Q: The target is an iron dependent repressor metal binding and dimerisation domain-containing protein from an Acidobacteriota bacterium.

Target sequence: MSDLRLVQIQNGEVQLTPMGSQRARDVVRRHRLAERLFKDTFSIDDSEAHTQACKFEHIISPELDQRICTFLGHPKTCPHGNPIPPGECCDGKPKG

Starting minibinder: SAWRALARRLDLVPIVEESEIDGRPSRVVLIAGWVPSRGRPRLIAILATRDLDSGEVRIVAERGYDLLSPEERRIVEEKARELLAQ

The two are predicted to dock like this:
């Protein structure tokens, strides 16, 4: 059973679940891959790339994020210099 | 806006959803980031919730809050409250 909840209450406090941590990392990865794609492939400026990535990140599936990452050559950083969380396709051996 | 500048610089990503917390329907906002730190990148996660029945709001600094300045924390918290109100 897959539980995609971001949060739970434990001992009266709201906490991020372990799956919620993974979801946060995944959505940041998809956002930053989308920025890389939009800027590198379609020459969209940084501000517009960020805006469009905010919309695009919600529809990117795990399979699609790996295919985009591979297409781009497993980039390490987004156009703003922030690190892209690695995915399974990158498993410690990117050539870049 | 100050939020737009910060979010673009740190590539912060808001996640908004409705969920149940302790059996009560709630709106949940997570502002997430993945930023450089000594050693290796660290997750930023700021949680905010609003109980949809009572309207009670909670803001919880979960992870990476120490990587934000006091002003950056204020900007993120204000954005989280804005997203909860929608």
């Amino acid at each position: 059973m897959s539980d995609l909840r971001l949060v739970q209450i434990q001992n009266g406090e709201v906490q991020l679940t372990p799956m919620g941590s993974q979801r946060a990392r995944d959505v940041v990865r998809r956002h930053r891959l989308a920025e890389r794609l939009f800027k590198d492939t379609f020459s969209i400026d940084d501000s517009e790339a960020h805006t469009q990535a905010c919309k695009f990140e919600h529809i990117i599936s795990p399979e699609l994020d790996q295919r985009i990452c591979t297409f781009l050559g497993h980039p390490k950083t987004c156009p703003h210099g922030n690190p892209i969380p690695p995915g399974e396709c990158c498993d410690g051996k990117p050539k870049g | 806006s100050a939020w737009r500048a910060l979010a673009r610089r740190l590539d912060l990503v808001p996640i908004v959803e409705e969920s149940e917390i302790d059996g009560r329907p709630s709106r949940v906002v997570l502002i997430a980031g993945w930023v450089p730190s000594r050693g290796r990148p660290r997750l930023i996660a700021i949680l905010a919730t609003r109980d949809l029945d009572s309207g009670e709001v909670r803001i919880v600094a979960e992870r990476g809050y120490d990587l934000l300045s006091p002003e950056e924390r204020r900007i993120v918290e204000e954005k989280a409250r804005e997203l909860l109100a929608q």

A: All structures and binding outcomes discussed here are computed predictions, not measurements.

Q: What does R8A do? In the binder's first helix, R8 rests against the target's H50 and H80.

A: It is predicted to be harmless, but brings no gain, so the starting design remains the incumbent. Alanine gives up that packing and makes a backbone hydrogen bond to target H80. The arginine side chain probably adds little overall.

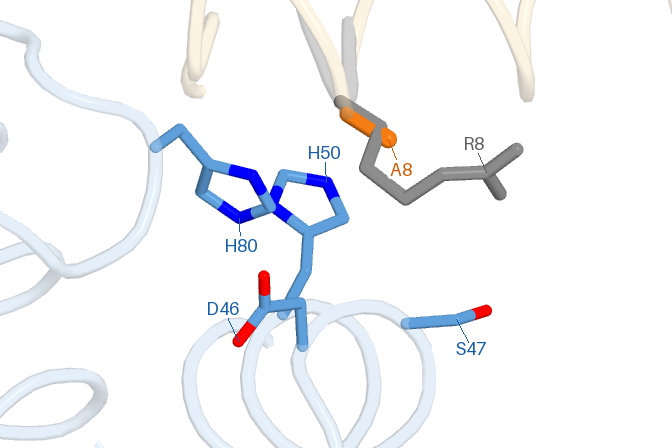
R8A near target D46, S47, H50 and H80, with the old side chain gray, the new one orange and target residues blue. Throughout, dashed lines are the polar contacts of just the one model drawn; the discussion ignores those that don't recur across predictions.

Q: Binder loop residue D11 has a salt bridge and a backbone hydrogen bond to target R32, touches H80, hydrogen-bonds to N82 and sits near the like-charged E35. What about D11W?

A: Computed binding goes down sharply. The mutant has no reliable predicted placement on the target, so there are no new contacts to read. A bulky indole may simply not fit this closely surrounded spot.

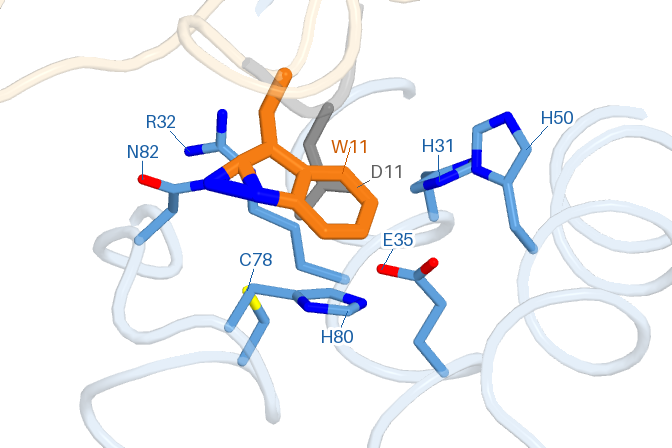
D11W among target H31, R32, E35, H80 and N82.

Q: And E62R, where the binder's fourth strand lies against target Q15 and L16?

A: That edit is expected to hurt badly, and no trustworthy complex emerges. Arginine is longer than glutamate and opposite in charge, and either difference could upset the fit along this target strand.

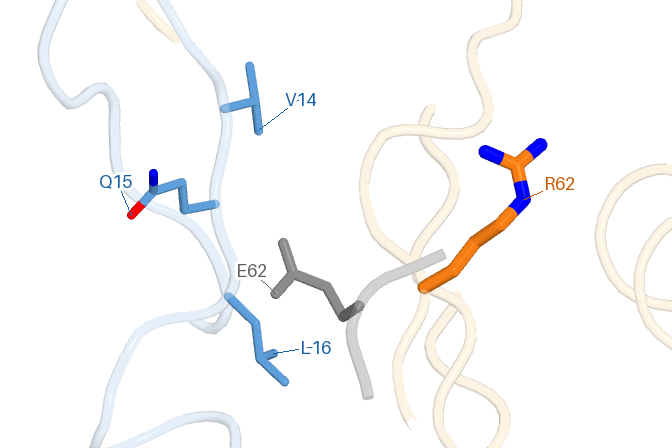
E62R beside target V14, Q15 and L16.

Q: L10, in the binder's first helix, hydrogen-bonds to target R32 through its backbone. How does L10F fare?

A: It is computed to be very unfavorable, leaving the binder's position uncertain. Phenylalanine has the same backbone, so that bond does not explain the result. Perhaps the larger ring disturbs the local shape that presents the backbone to the target.

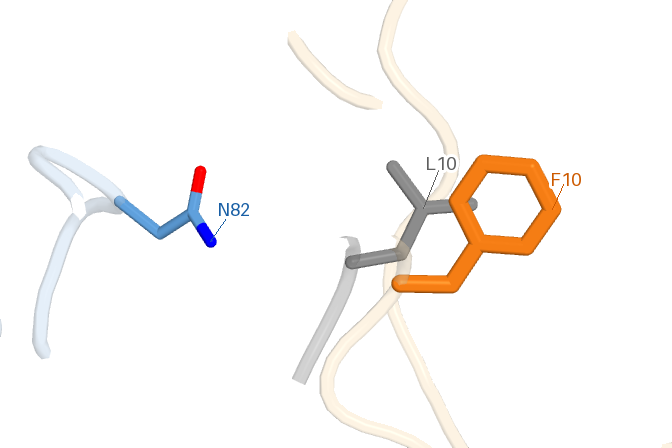
L10F with target N82 nearby.

Q: What happens with V28A+P36N? The binder's V28, on its second strand, contacts target V7, and its loop residue P36 contacts target P83.

A: Computed binding stays about level, and the pair is not kept. Binder A28 only grazes target L6 and V7. Binder N36 still meets target P83, although binder P41 no longer does. These contacts seem to tolerate some loosening.

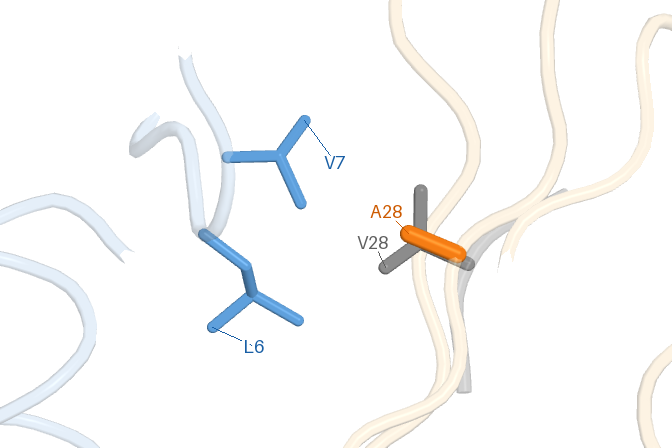
V28A next to target L6 and V7.

Q: D11N+E62V changes the binder aspartate paired with target R32 and the glutamate lying against target Q15 and L16. What is the prediction?

A: Together they are predicted to be very harmful, with no dependable docking arrangement. Asparagine removes the charge needed for the salt bridge, while valine puts a short, branched hydrocarbon in place of a flexible acid. Either edit, or both, could be responsible.

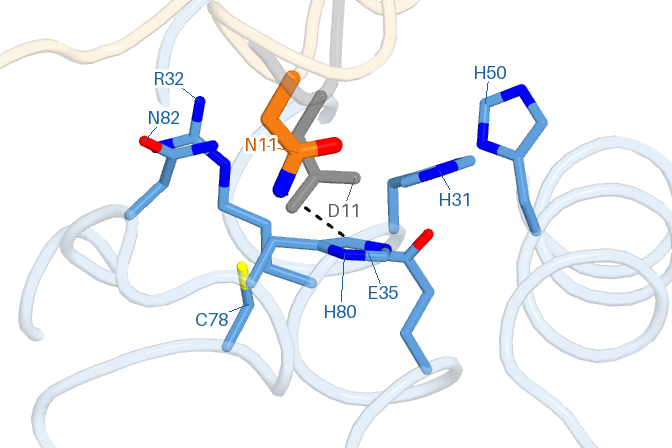
D11N among target H31, R32, E35, H80 and N82.

Q: V60, on the binder's fourth strand, just brushes target V14. What comes of V60L?

A: The edit is predicted to be neutral, so the incumbent stands. The longer leucine settles against target V14, and binder V13 picks up target E57. Added contact does not necessarily improve predicted binding.

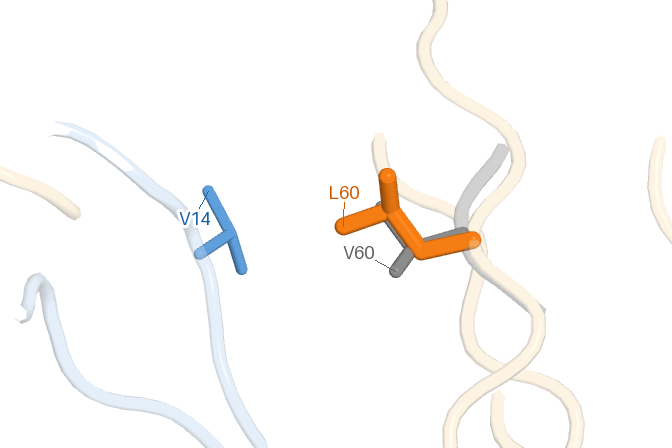
V60L alongside target V14.

Q: What about D11N+G33M? Binder D11 has its salt bridge to target R32, and G33, on the binder's second strand, lightly touches target V28 and R32.

A: Computed binding goes down steeply, and the complex is too uncertain to interpret. Methionine may crowd a place where glycine needs almost no room. However, this mutant shares D11N with the earlier unfavorable pair, and neither separates its effect from its partner's.

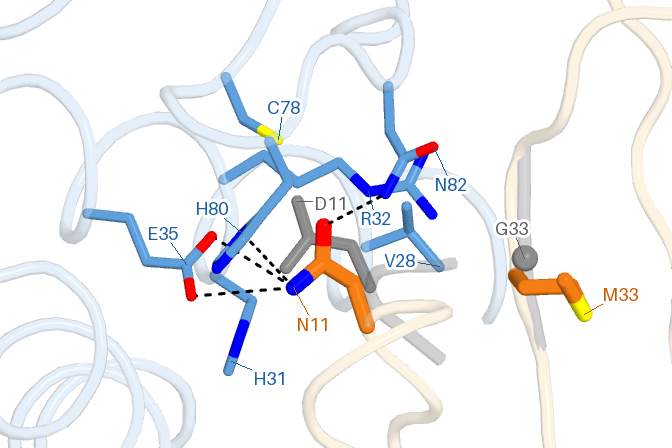
D11N+G33M near target V28, H31, R32, H80 and N82.

Q: R8E reverses the charge of the binder helix residue that rests on target H50 and H80. How does it do?

A: This edit is computed to be favorable, and the mutant becomes the incumbent. Glutamate keeps contact with target H50 and reaches S47, forming a hydrogen bond there. Binder V13 also gains target E57. Engaging S47 is a plausible source of the gain, since merely removing the arginine with alanine makes little difference.

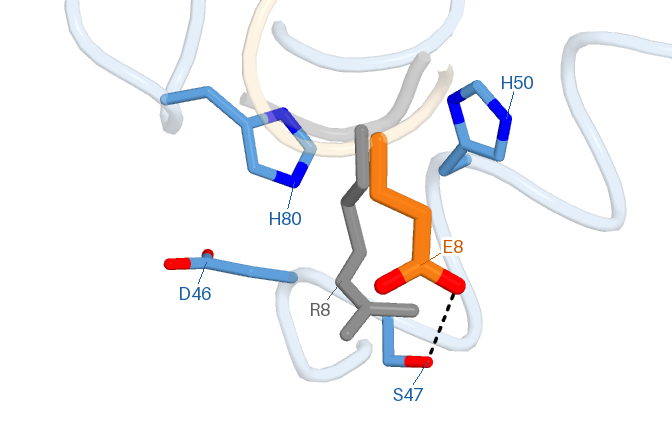
R8E near target D46, S47, H50 and H80.

Q: Its neighbor in the binder, R9, makes a backbone hydrogen bond to target N82. What does R9L change?

A: Very little in predicted binding, and it is not adopted. Leucine makes the same backbone bond, which suggests that the target depends little on this side chain.

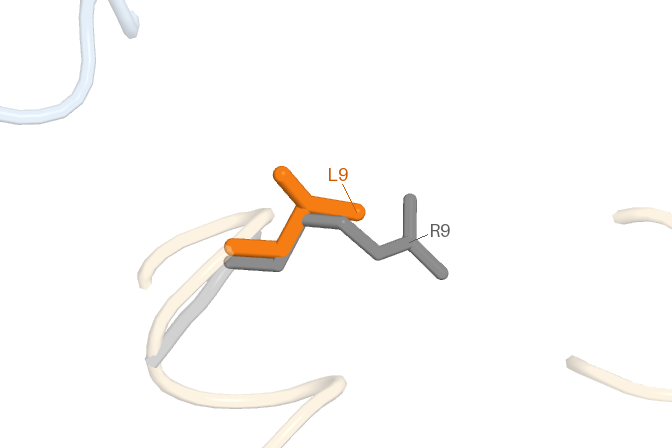
R9L, with no target residue close enough to be drawn.

Q: R58, on the binder's fourth strand, has only glancing contact with target I9 and V14. And R58S?

A: It is expected to hurt. Serine keeps no consistent contact with the target. Arginine's long hydrocarbon stem may help cover those hydrophobic residues, although such light contacts are an incomplete explanation.

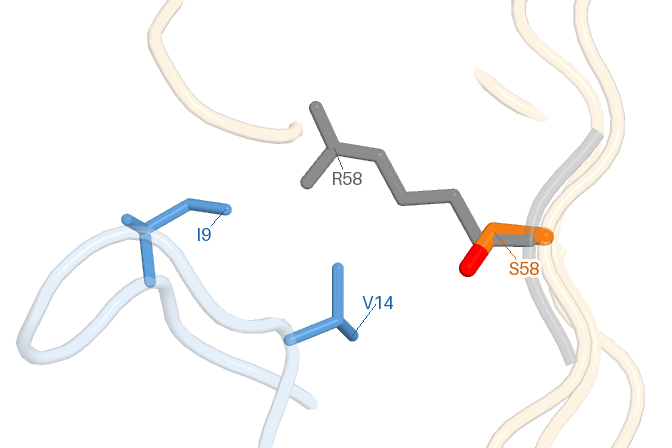
R58S near target I9 and V14.

Q: Binder E17, on the first strand, contacts target L6 and forms a salt bridge with R23. Binder L43, on the third strand, skims target S21, A24 and R25. What follows from E17D+L43V?

A: The pair is computed to be strongly unfavorable, and the binder cannot be placed with confidence. Both side chains get shorter. Aspartate might struggle to reach target R23, or valine might leave a gap against the target helix, but their effects cannot be separated.

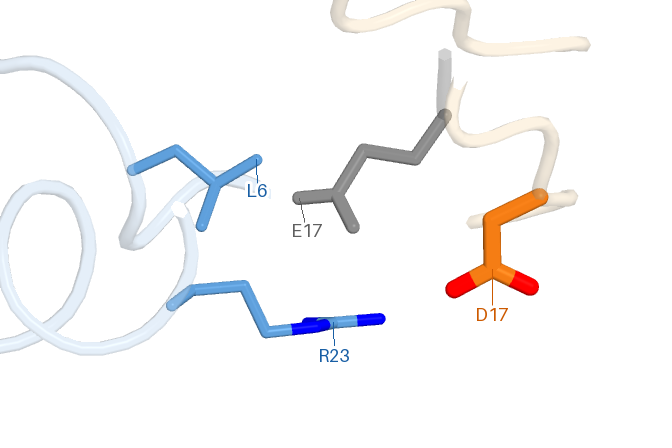
E17D beside target L6 and R23.

Q: L47, on the binder's third strand, nestles against target V7, Q15 and L16. How does L47Y turn out?

A: Computed binding goes down a long way. Yet tyrosine retains those contacts, adds target V14 and hydrogen-bonds to the backbone of target L16. Elsewhere, binder D11 gains a hydrogen bond to target H50, while binder V13 loses target E57. The contacts do not readily explain so large a drop; accommodating the ring may shift the binder unfavorably.

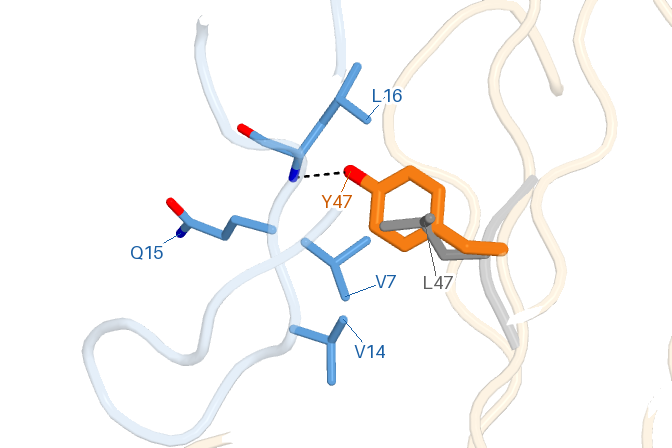
L47Y against target V7, V14, Q15 and L16.

Q: What about D11G+W34Y? In the incumbent, D11 touches target H31, pairs with R32, hydrogen-bonds to H80 and N82, and lies near E35. Binder W34, on the second strand, contacts target R25, P83 and P85 and has a backbone bond to R32.

A: The combination is predicted to be helpful, and both edits join R8E in the incumbent. Both positions keep their backbone bonds to target R32, although glycine loses the aspartate's other interactions. Tyrosine leaves target R25 and lies along P83, I84 and P85. Binder R4 gains hydrogen bonds to target S47, and binder L43 settles on target A24.

Glycine may relieve repulsion from target E35 or let the loop bend more easily, and tyrosine may better fit the target's proline-rich loop. Neither edit can be credited alone, but the salt bridge is evidently dispensable in this combination.

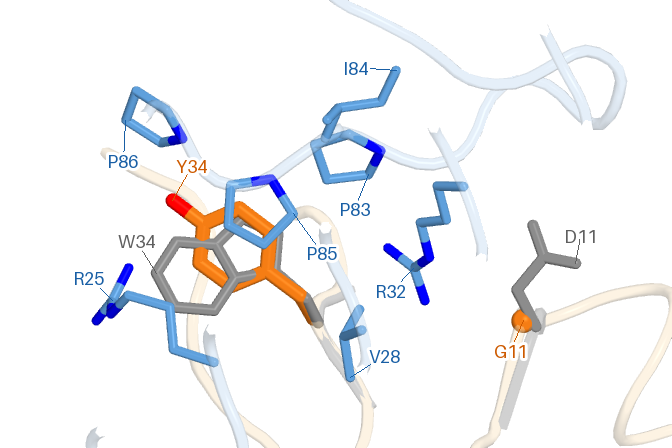
D11G+W34Y with target R25, R32, P83, I84 and P85.

Q: V35, on the binder's second strand, makes only faint contact with target P83. What does V35A do?

A: Computed binding goes up, and the edit is carried into the incumbent. Alanine touches target P83 just as faintly, and binder R4 loses its hydrogen bonds to target S47. The contacts do not account for the improvement.

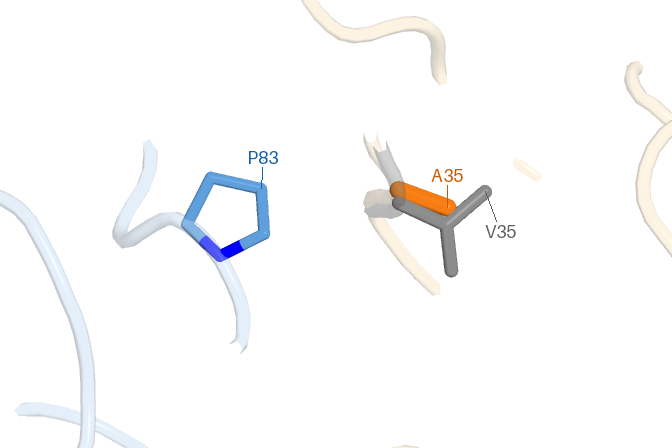
V35A near target P83.

Q: Binder E8 now rests against target S47, H50 and H80, with hydrogen bonds to the S47 backbone and from its own backbone to H80. How about E8F?

A: It is predicted to be harmless but no better, so glutamate stays. Phenylalanine loses the hydrogen bonds and spreads across target D46, S47, H50 and H80. Broader packing may compensate, which implies that a negative charge is not essential here.

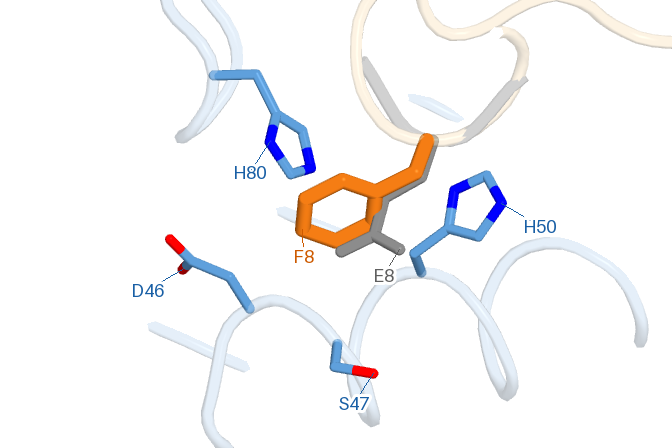
E8F among target D46, S47, H50 and H80.

Q: On the binder's third strand, L43 now contacts target A24 and R25, while L47 contacts target V7, V14, Q15 and L16. What happens with L43F+L47G?

A: This mutant is expected to hurt severely. Phenylalanine adds target V28, but glycine makes no lasting contact. Binder I15, S19 and V28 gain contacts with target A24, L4 and L6, respectively, while binder E8 loses target S47 and H50, suggesting that the binder shifts. Removing leucine from its hydrophobic patch is a plausible cause, though the larger residue at 43 could contribute.

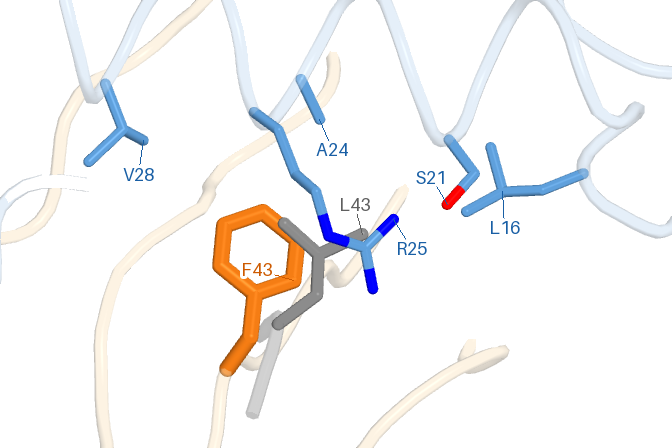
L43F near target S21, A24, R25 and V28.

Q: And A7L+E8Y in the binder's first helix? A7 grazes target H50, and E8 engages target S47, H50 and H80.

A: That pair is computed to be highly unfavorable. Leucine rests on target H50, while tyrosine contacts D46 and H80 and hydrogen-bonds to D46, giving up S47 and H50. Binder Y34 gains target P86, but binder V13 loses target E57 and binder E20 loses its backbone bond to target R5. Since phenylalanine is tolerated at position 8, a ring alone is an unlikely cause. Two enlarged neighbors may displace the helix.

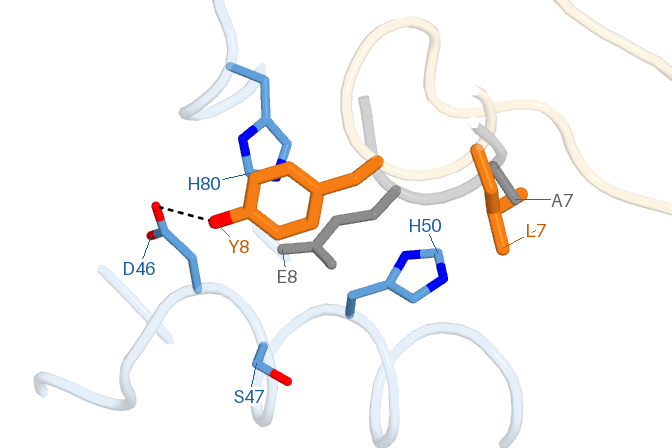
A7L+E8Y near target D46, S47, H50 and H80.

Q: E20, on the binder's first strand, has that backbone hydrogen bond to target R5. What is the effect of E20D?

A: Computed binding is essentially unchanged, and the incumbent stays. Aspartate has no persistent target contact, so this bond probably contributes little.

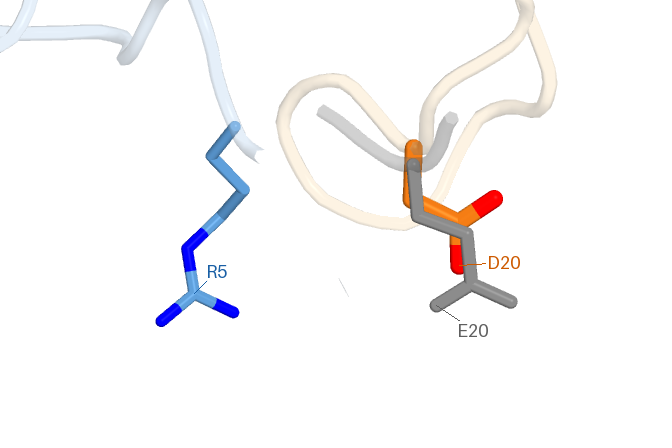
E20D near target R5.

Q: Which design comes out best overall?

A: The one carrying R8E+D11G+W34Y+V35A. Its predicted binding is far better than the starting design's, and its interface is modelled with confidence.

Final minibinder: SAWRALAERLGLVPIVEESEIDGRPSRVVLIAGYAPSRGRPRLIAILATRDLDSGEVRIVAERGYDLLSPEERRIVEEKARELLAQ

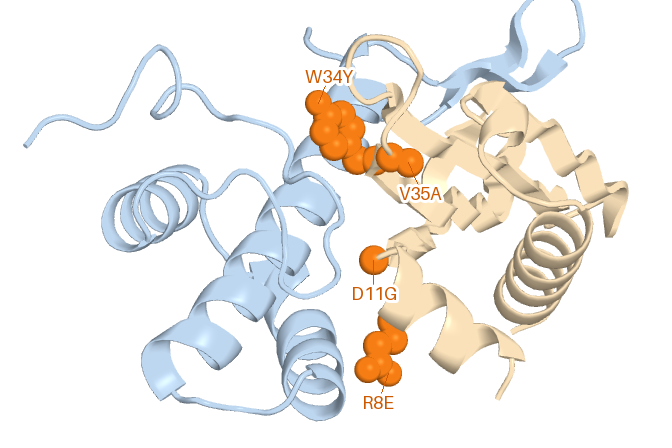
The whole final complex, with the target pale blue, the binder pale orange and side chains that differ from the start as orange spheres.

Q: What does this target want from a binder?

A: The predictions favor a largely hydrophobic sheet face. Binder V13, I15, L30, A32 and L43 cover the target helix around A24, V27 and V28, while binder I21, V28 and L47 meet the target strands around V7, I9, V14 and L16. Leucine is favored over tyrosine at 47. Around this face, the best design keeps binder E17 paired with target R23, R58 against target V14, E62 along target Q15 and L16, and R63 bonded to target S21. Several of these positions are never varied, so their roles rest on the modelled contacts alone.

Target R32 is held by the binder's backbone at positions 10, 11 and 34. Here the predictions favor leucine at 10, glycine at 11 together with tyrosine at 34, and alanine at 35. At binder position 8, they favor a side chain that reaches both target S47 and H50, as glutamate and phenylalanine do.

They argue against tryptophan at binder position 11, phenylalanine at 10, arginine at 62 and serine at 58. On the less specific evidence of paired edits, they also discourage shortening 17 and 43 together, enlarging 7 and 8 together, combining a ring at 43 with glycine at 47, and pairing D11N with E62V or G33M.